User: A serine flanked by an aspartate and a leucine marks this site on a carrier domain-containing protein from Paraburkholderia. The binder is a nanobody, numbered sequentially rather than by an antibody scheme.

Target sequence: MTDFAVSIPVFTEQKGKRHTMRERIIKIIWSAIDRENDLRDTPIDVSAGEDTQLYGLNGQVDSLGLVSLVVEVESEIERKLGASVTLVSDRAMSARRSPFATIASLADYALSLTSEVTGV

Starting nanobody: QVQLQESGGGLVQAGGSLRLSCAASAAIPSDYVMGWYRQAPGKERAAAAAAGGDGSTFAADSVKGRFTISRDNAKNTVYLQMNSLKPEDTAVYYCAAINVRRGLAAYWGQGTQVTVSS

What surrounds that serine?

Expert: Target Ser63 lies in a helix with Leu64, Leu66, Val67 and Val71. Target Tyr55, Val88, Ala92, Met93 and Phe100 add more nonpolar surface. Both chains use position 100, so the chain matters there. All structures and outcomes here are computed, not measured, and real binding may differ.

User: The first trial is Val33Ser/Arg102Leu/Ala105Ile. Binder Val33, in CDR1, rests on target Ser63, Leu64 and Val67. In CDR3, Arg102 grazes target Ala92 and Met93, and Ala105 contacts Ala92. What's this likely to do to binding?

Expert: Likely diminish it greatly, and no reliable pose emerges. Serine may suit the nonpolar helix face poorly, but the three changes can't be separated.

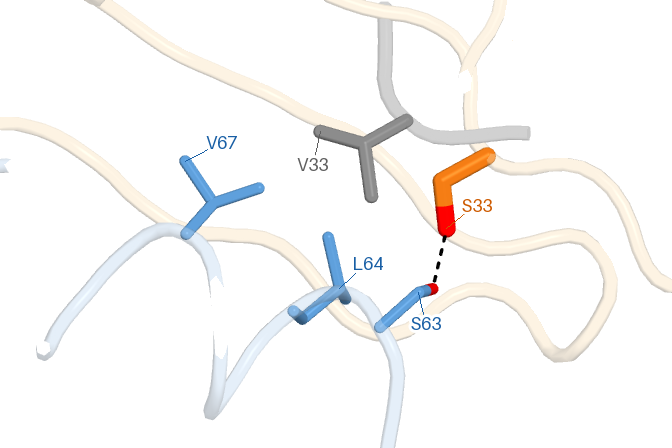
Val33Ser by target Ser63, Leu64 and Val67, with the old side chain gray, the new one orange and target residues blue. The close-ups each come from a single predicted structure, whose polar contacts are dashed; the text follows the consensus of the predictions, so the two can differ.

User: Again from the start, Ile98Ala/Ala105Tyr alters CDR3, where Ile98 contacts target Val67 and Val88, and Ala105 meets target Ala92. Does it gain or lose affinity?

Expert: It is predicted to lose a great deal, and its placement is uncertain. Alanine could leave a gap between the valines, or tyrosine could crowd the interface.

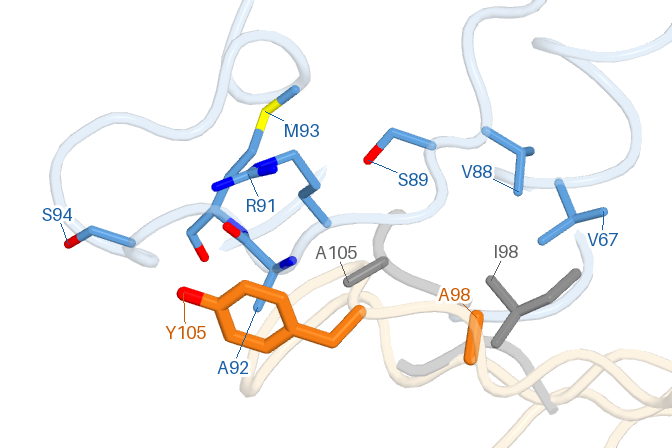
Ile98Ala/Ala105Tyr, laid onto the earlier pose, near target Val67, Val88 and Ala92.

User: Binder Gly103 brushes target Leu87, Met93, Ser98, Pro99 and Phe100. Is Gly103Asp an upgrade?

Expert: No, it's a predicted downgrade, without a dependable pose. A charge probably fits badly in these mostly nonpolar surroundings, and the loop may need glycine's flexibility.

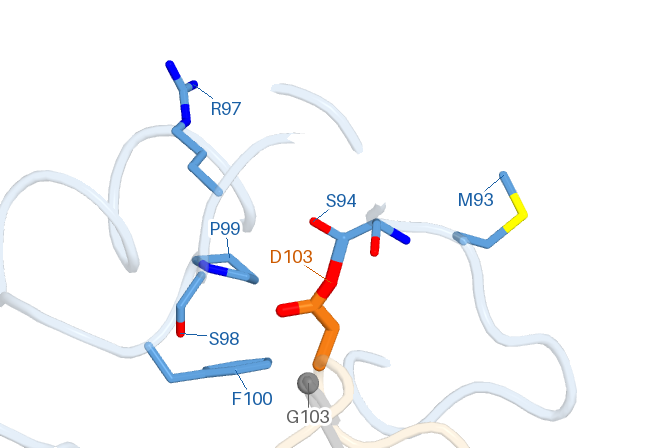
Gly103Asp near target Met93, Ser98, Pro99 and Phe100.

User: Binder Val100, in CDR3, lies against target Tyr55 and Ser63. Is binding diminished with Val100Phe?

Expert: No, it is predicted to be enhanced, making this the best design so far. The ring keeps both contacts and reaches target Leu66, Val67, Val88 and Phe100, apparently filling a hydrophobic pocket. Elsewhere a few nonpolar contacts go, while binder Lys43 gains a salt bridge with target Glu78 and binder Arg45 a backbone hydrogen bond to target Thr86.

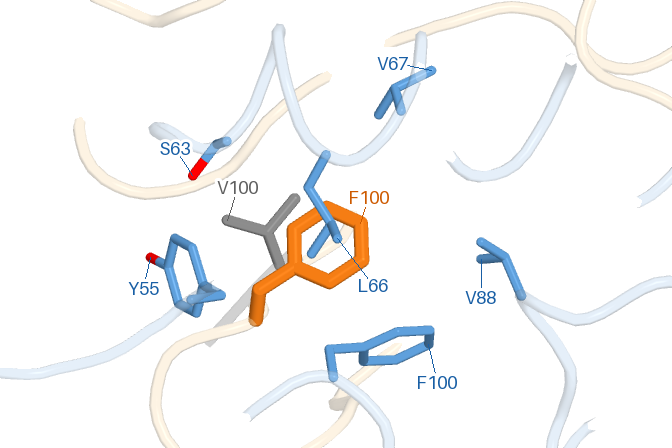
Val100Phe among target Tyr55, Ser63, Leu66, Val67, Val88 and Phe100.

User: What's Phe100Leu likely to do, replacing the binder's ring in that pocket?

Expert: Likely weaken binding sharply, with no trustworthy pose. Leucine is also hydrophobic, so the ring's size and flat shape seem to matter.

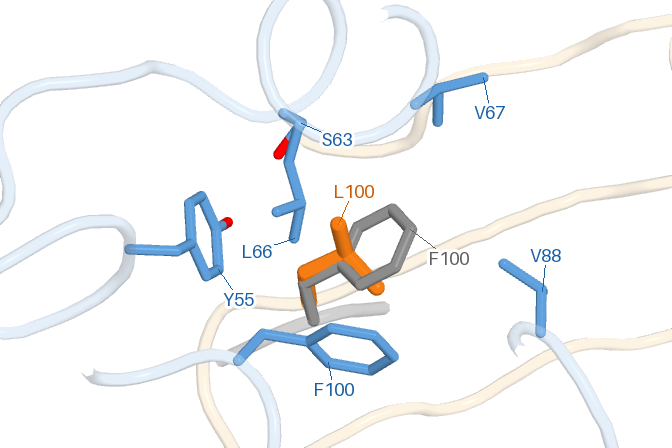
Phe100Leu with target Tyr55, Leu66, Val67 and Val88.

User: Binder Phe58, in CDR2, covers target Leu64, Val67, Ser68 and Val71. Binder Arg102 now has no stable partner, and Leu104 contacts target Val88 and Ala92. Does Phe58Gly/Arg102Lys/Leu104Tyr gain or lose affinity?

Expert: It loses heavily in the prediction, and its position is unresolved. Stripping a broad ring off the helix is a plausible cause, though the other changes may contribute.

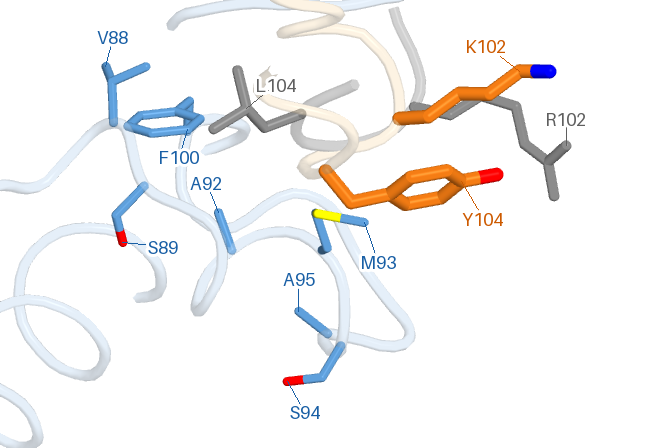
The Arg102Lys and Leu104Tyr changes near target Val88, Ala92 and Met93.

User: Phe100Ile/Arg102Gln/Leu104Phe changes the binder's pocket ring, the unpartnered arginine and the leucine on target Val88 and Ala92. Is it an upgrade?

Expert: No, it's a large predicted downgrade with no settled pose. Isoleucine may underfill the pocket, and a ring at binder position 104 evidently doesn't rescue this combination.

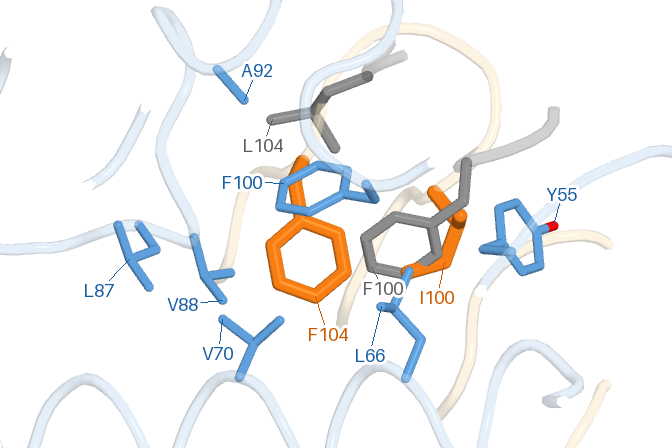
The Phe100Ile and Leu104Phe changes near target Tyr55, Leu66, Val88 and Ala92.

User: Val33Thr/Arg102Gly/Leu104Phe alters the same arginine and leucine, plus the binder valine on target Ser63 and Leu64. Is binding diminished?

Expert: Yes, it is expected to be. Binder Thr33 hydrogen-bonds to target Ser63, as does binder Trp108 to target Asp90. But binder Gly102 only skims target Ala95 and Arg96, and Phe104 only skims target Met93. The hydrogen bonds may not repay the lost nonpolar packing.

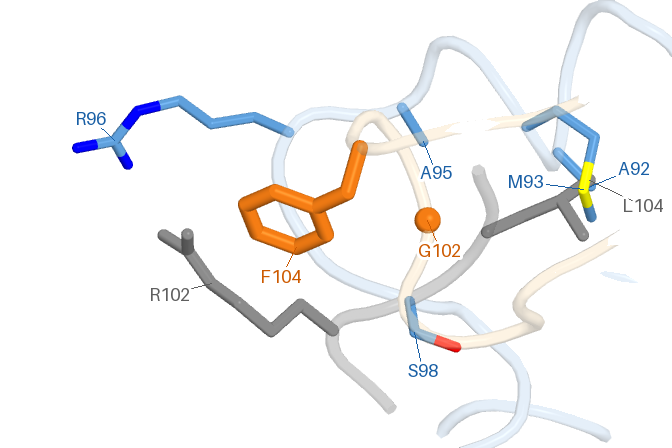
Arg102Gly and Leu104Phe near target Ala92, Met93, Ala95 and Arg96, with the old binder laid onto the new pose.

User: In CDR2, Ala50 lightly touches target Leu64 and Val67, and Ser56 grazes Leu64. What's Ala50Gly/Ser56Ala likely to do?

Expert: Likely diminish binding greatly, leaving no reliable pose. Such faint contacts don't explain that, though glycine might loosen CDR2.

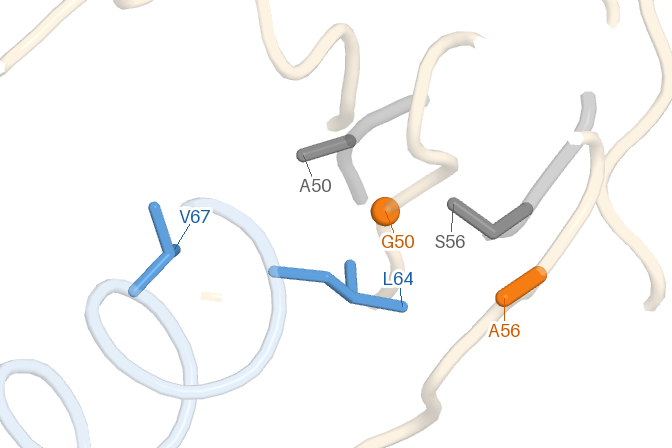
Ala50Gly/Ser56Ala beside target Leu64 and Val67.

User: Binder Leu104 sits on target Val88 and Ala92, while binder Ala106 just reaches target Met93. Does Leu104Ile/Ala106Ile gain or lose affinity?

Expert: It gains predicted affinity and becomes the best design so far. Binder Ile104 keeps both contacts and adds target Met93 and Phe100, while Ile106 settles against target Val88 and Ser89. Together the branched side chains seem to cover this patch more fully.

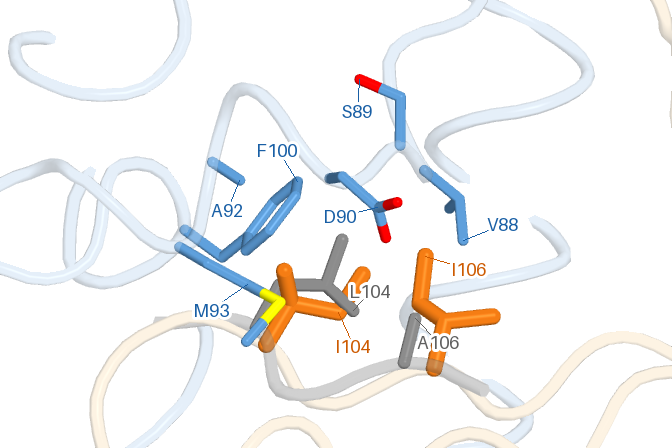
Leu104Ile/Ala106Ile against target Val88, Ser89, Ala92, Met93 and Phe100.

User: Binder Gly52 brushes target Leu64, binder Phe100 occupies the pocket, and Ile106 lies on target Val88 and Ser89. Is Gly52Leu/Phe100Ile/Ile106Ala an upgrade?

Expert: No, it's a steep predicted downgrade, with placement uncertain. Two packing side chains shrink while CDR2 gains bulk, and any of these could be responsible.

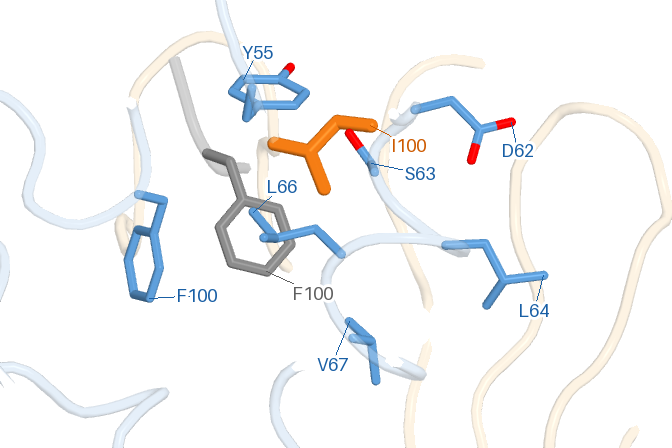
The Phe100Ile change, laid onto the earlier pose, by target Tyr55, Ser63, Leu66 and Val67.

User: Phe100Ile/Ile106Tyr replaces that pocket ring and the binder isoleucine on target Val88 and Ser89. Is binding diminished?

Expert: Yes, severely in the prediction, and no dependable pose appears. Every variant with isoleucine at binder position 100 has fared badly, which casts suspicion on it, although it never appears alone.

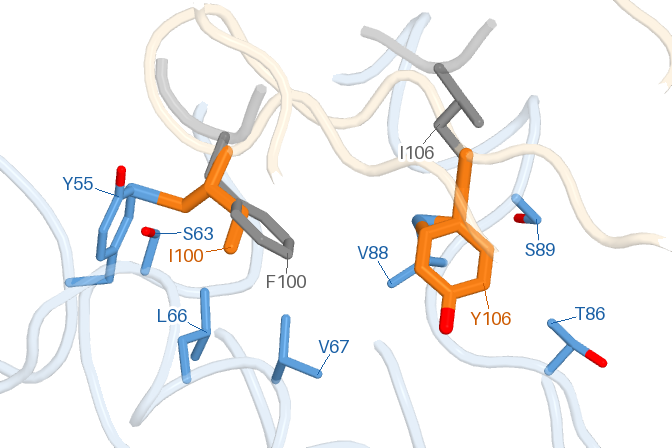
Phe100Ile/Ile106Tyr near target Tyr55, Leu66, Val88 and Ser89.

User: What's Ile106Val alone likely to do at that contact with target Val88 and Ser89?

Expert: Likely diminish binding. Valine keeps target Val88 but loses Ser89, suggesting that isoleucine's extra carbon provides useful reach.

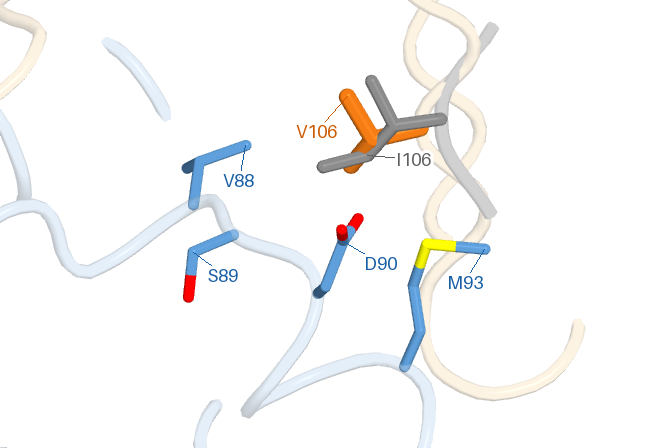
Ile106Val beside target Val88 and Ser89.

User: Ala50Tyr/Ser56Arg/Phe100Met changes the binder's pocket ring and the two CDR2 residues that graze target Leu64, with Ala50 also near target Val67. Does it gain or lose affinity?

Expert: It is predicted to lose a lot, despite new contacts. Binder Tyr50 meets target Val67 and Val71, and Arg56 lies on target Leu64 and forms a salt bridge with Asp62. Binder Met100 makes a backbone hydrogen bond to target Tyr55 but misses target Val88 and Phe100, while binder Phe58 loses target Leu64 and Val67. Poorer packing by both anchors may outweigh the gains.

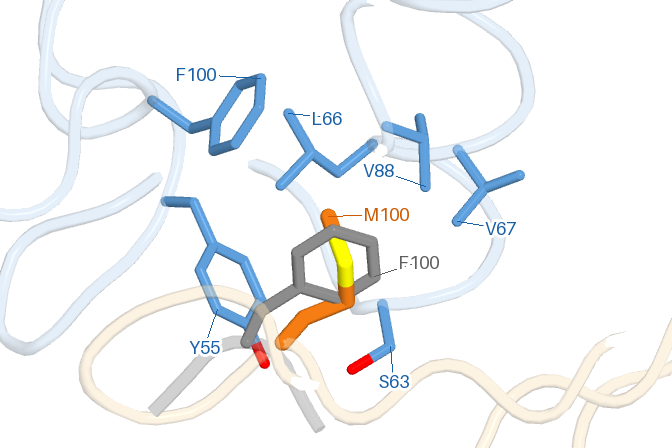
The Phe100Met change among target Tyr55, Leu66, Val67, Val88 and Phe100.

User: In CDR3, Arg101 brushes target Tyr55, Arg102 has no stable partner, and Ala105 grazes target Met93. Is Arg101Ala/Arg102Gly/Ala105Ile an upgrade?

Expert: Yes, it's a predicted upgrade and becomes the best design so far. The contacts don't explain why. Binder Ala101, Gly102 and Ile105 only skim target Tyr55, Ser98 and Met93 respectively, and binder Ile104 loses target Val88. Shedding two long, charged, little-used side chains may help, but no change is isolated.

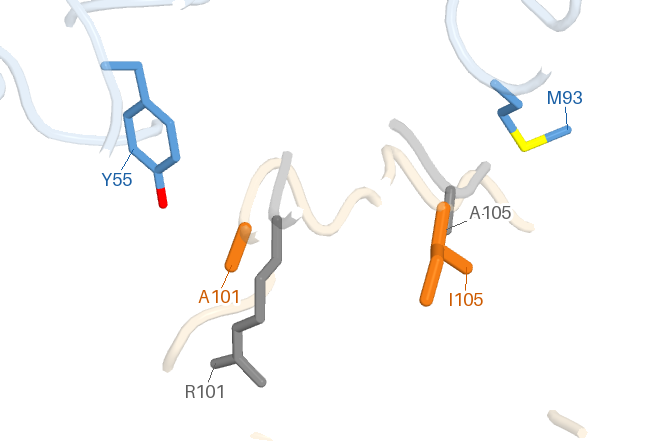
The Arg101Ala and Ala105Ile changes near target Tyr55 and Met93.

User: Binder Gly102 skims target Ser98, and Ile104 contacts target Ala92, Met93 and Phe100. Is binding diminished with Gly102Arg/Ile104Tyr?

Expert: Yes, it is expected to fall. The arginine finds no lasting partner. The tyrosine keeps isoleucine's contacts, adds target Val88 and hydrogen-bonds to the backbone of target Ser89, but binder Ile106 loses both those residues. The ring may be displacing a useful neighbor.

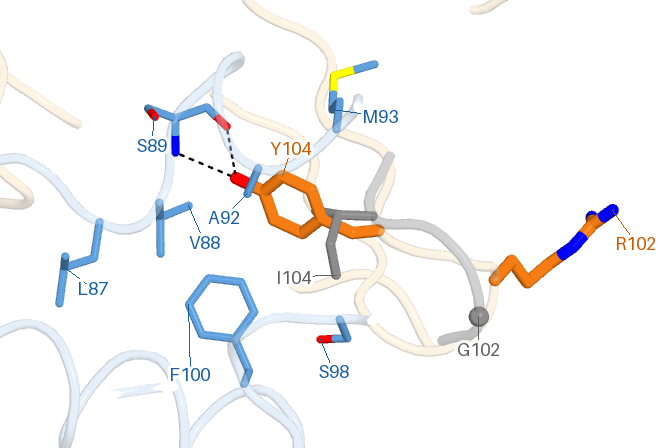
Gly102Arg/Ile104Tyr near target Val88, Ser89, Ala92, Met93 and Ser98.

User: Binder Ala50 lightly touches target Leu64 and Val67, and Ala101 brushes target Tyr55. What's Ala50Tyr/Ala101Met likely to do?

Expert: Likely diminish binding greatly. The methionine still only brushes target Tyr55. The tyrosine takes up target Val67 as binder Phe58 loses it, and binder Asp61 loses its salt bridge with target Arg35. Both variants with binder Tyr50 pull Phe58 off that valine, so the rings may compete.

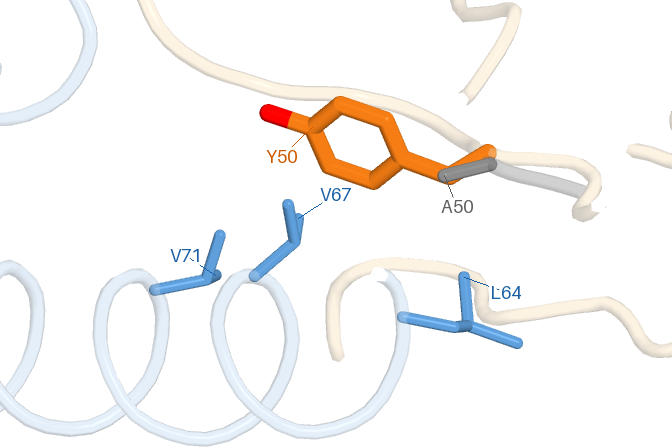
The Ala50Tyr change beside target Leu64, Val67 and Val71.

User: Binder Phe100 still touches target Tyr55, Ser63, Leu66, Val67, Val88 and Phe100. On the best design so far, does Phe100Leu gain or lose affinity?

Expert: It loses much of its predicted affinity. Leucine retains only target Tyr55, Ser63 and Leu66, while binder Tyr37 loses target Val88 and binder Phe58 loses target Val67. The ring appears both to fill the pocket and to keep its neighbors seated.

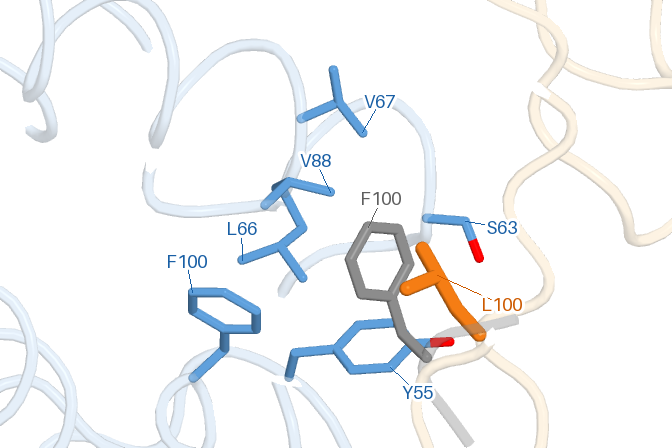
Phe100Leu among target Tyr55, Ser63, Leu66, Val67, Val88 and Phe100.

User: Binder Gly52 grazes target Leu64, and Ile98 rests on target Val88. Is Gly52Val/Ile98Ala an upgrade?

Expert: No, it's a large predicted downgrade. The valine contacts target Leu64, but binder Val33 loses that contact, and the alanine holds nothing steadily. Crowding at the helix, a gap at target Val88, or both could be the cause.

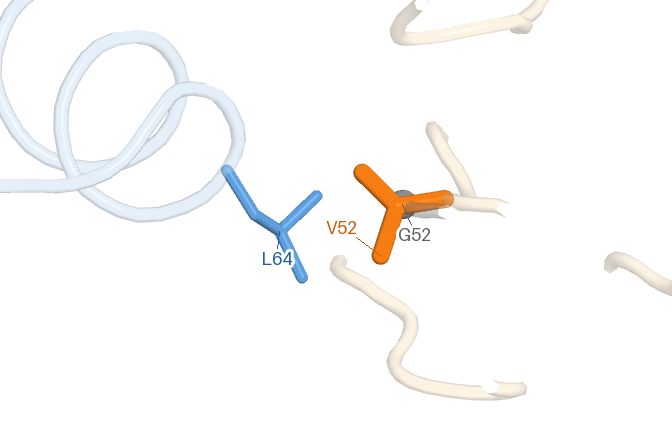
The Gly52Val change beside target Leu64.

User: Which design is best overall, and what does this target want?

Expert: The best carries Val100Phe/Arg101Ala/Arg102Gly/Leu104Ile/Ala105Ile/Ala106Ile, all in CDR3. It is predicted to bind far better than the start, with a confidently modelled interface.

Final nanobody: QVQLQESGGGLVQAGGSLRLSCAASAAIPSDYVMGWYRQAPGKERAAAAAAGGDGSTFAADSVKGRFTISRDNAKNTVYLQMNSLKPEDTAVYYCAAINFAGGIIIYWGQGTQVTVSS

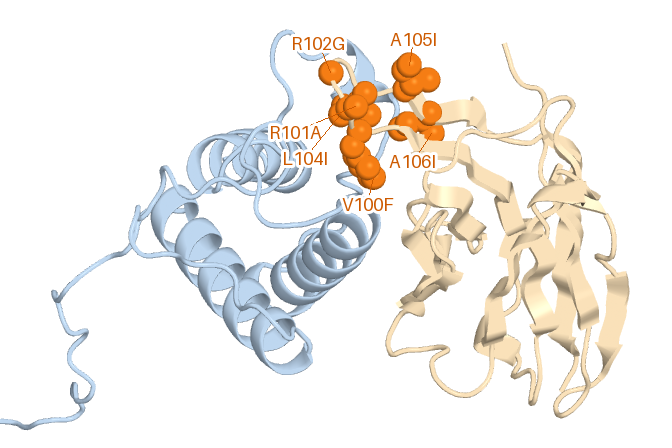
The final complex, with the target pale blue, the binder pale orange and side chains that differ from the start as orange spheres.

The predictions favor well-fitted hydrophobic packing. The clearest preference is phenylalanine at binder position 100, in the pocket between target Tyr55, Leu66, Val67, Val88 and Phe100. Isoleucine suits binder position 106, on target Val88 and Ser89, where valine falls short.

With less certainty, since these changed only in combinations, they favor binder Ile104 on target Ala92, Met93 and Phe100, binder Ile98 on target Val88, binder Val33 and Phe58 along the Ser63 helix, and small residues at binder positions 101 and 102. At the rim, binder Asp61 pairs with target Arg35, and binder Arg45 and Trp108 hydrogen-bond to target Thr86 and Asp90.

The predictions argue against aliphatic replacements for the pocket ring and against aspartate at binder position 103. More tentatively, they disfavor rings at binder positions 50 and 104, bulk at 52, and new polar contacts that come at the expense of packing.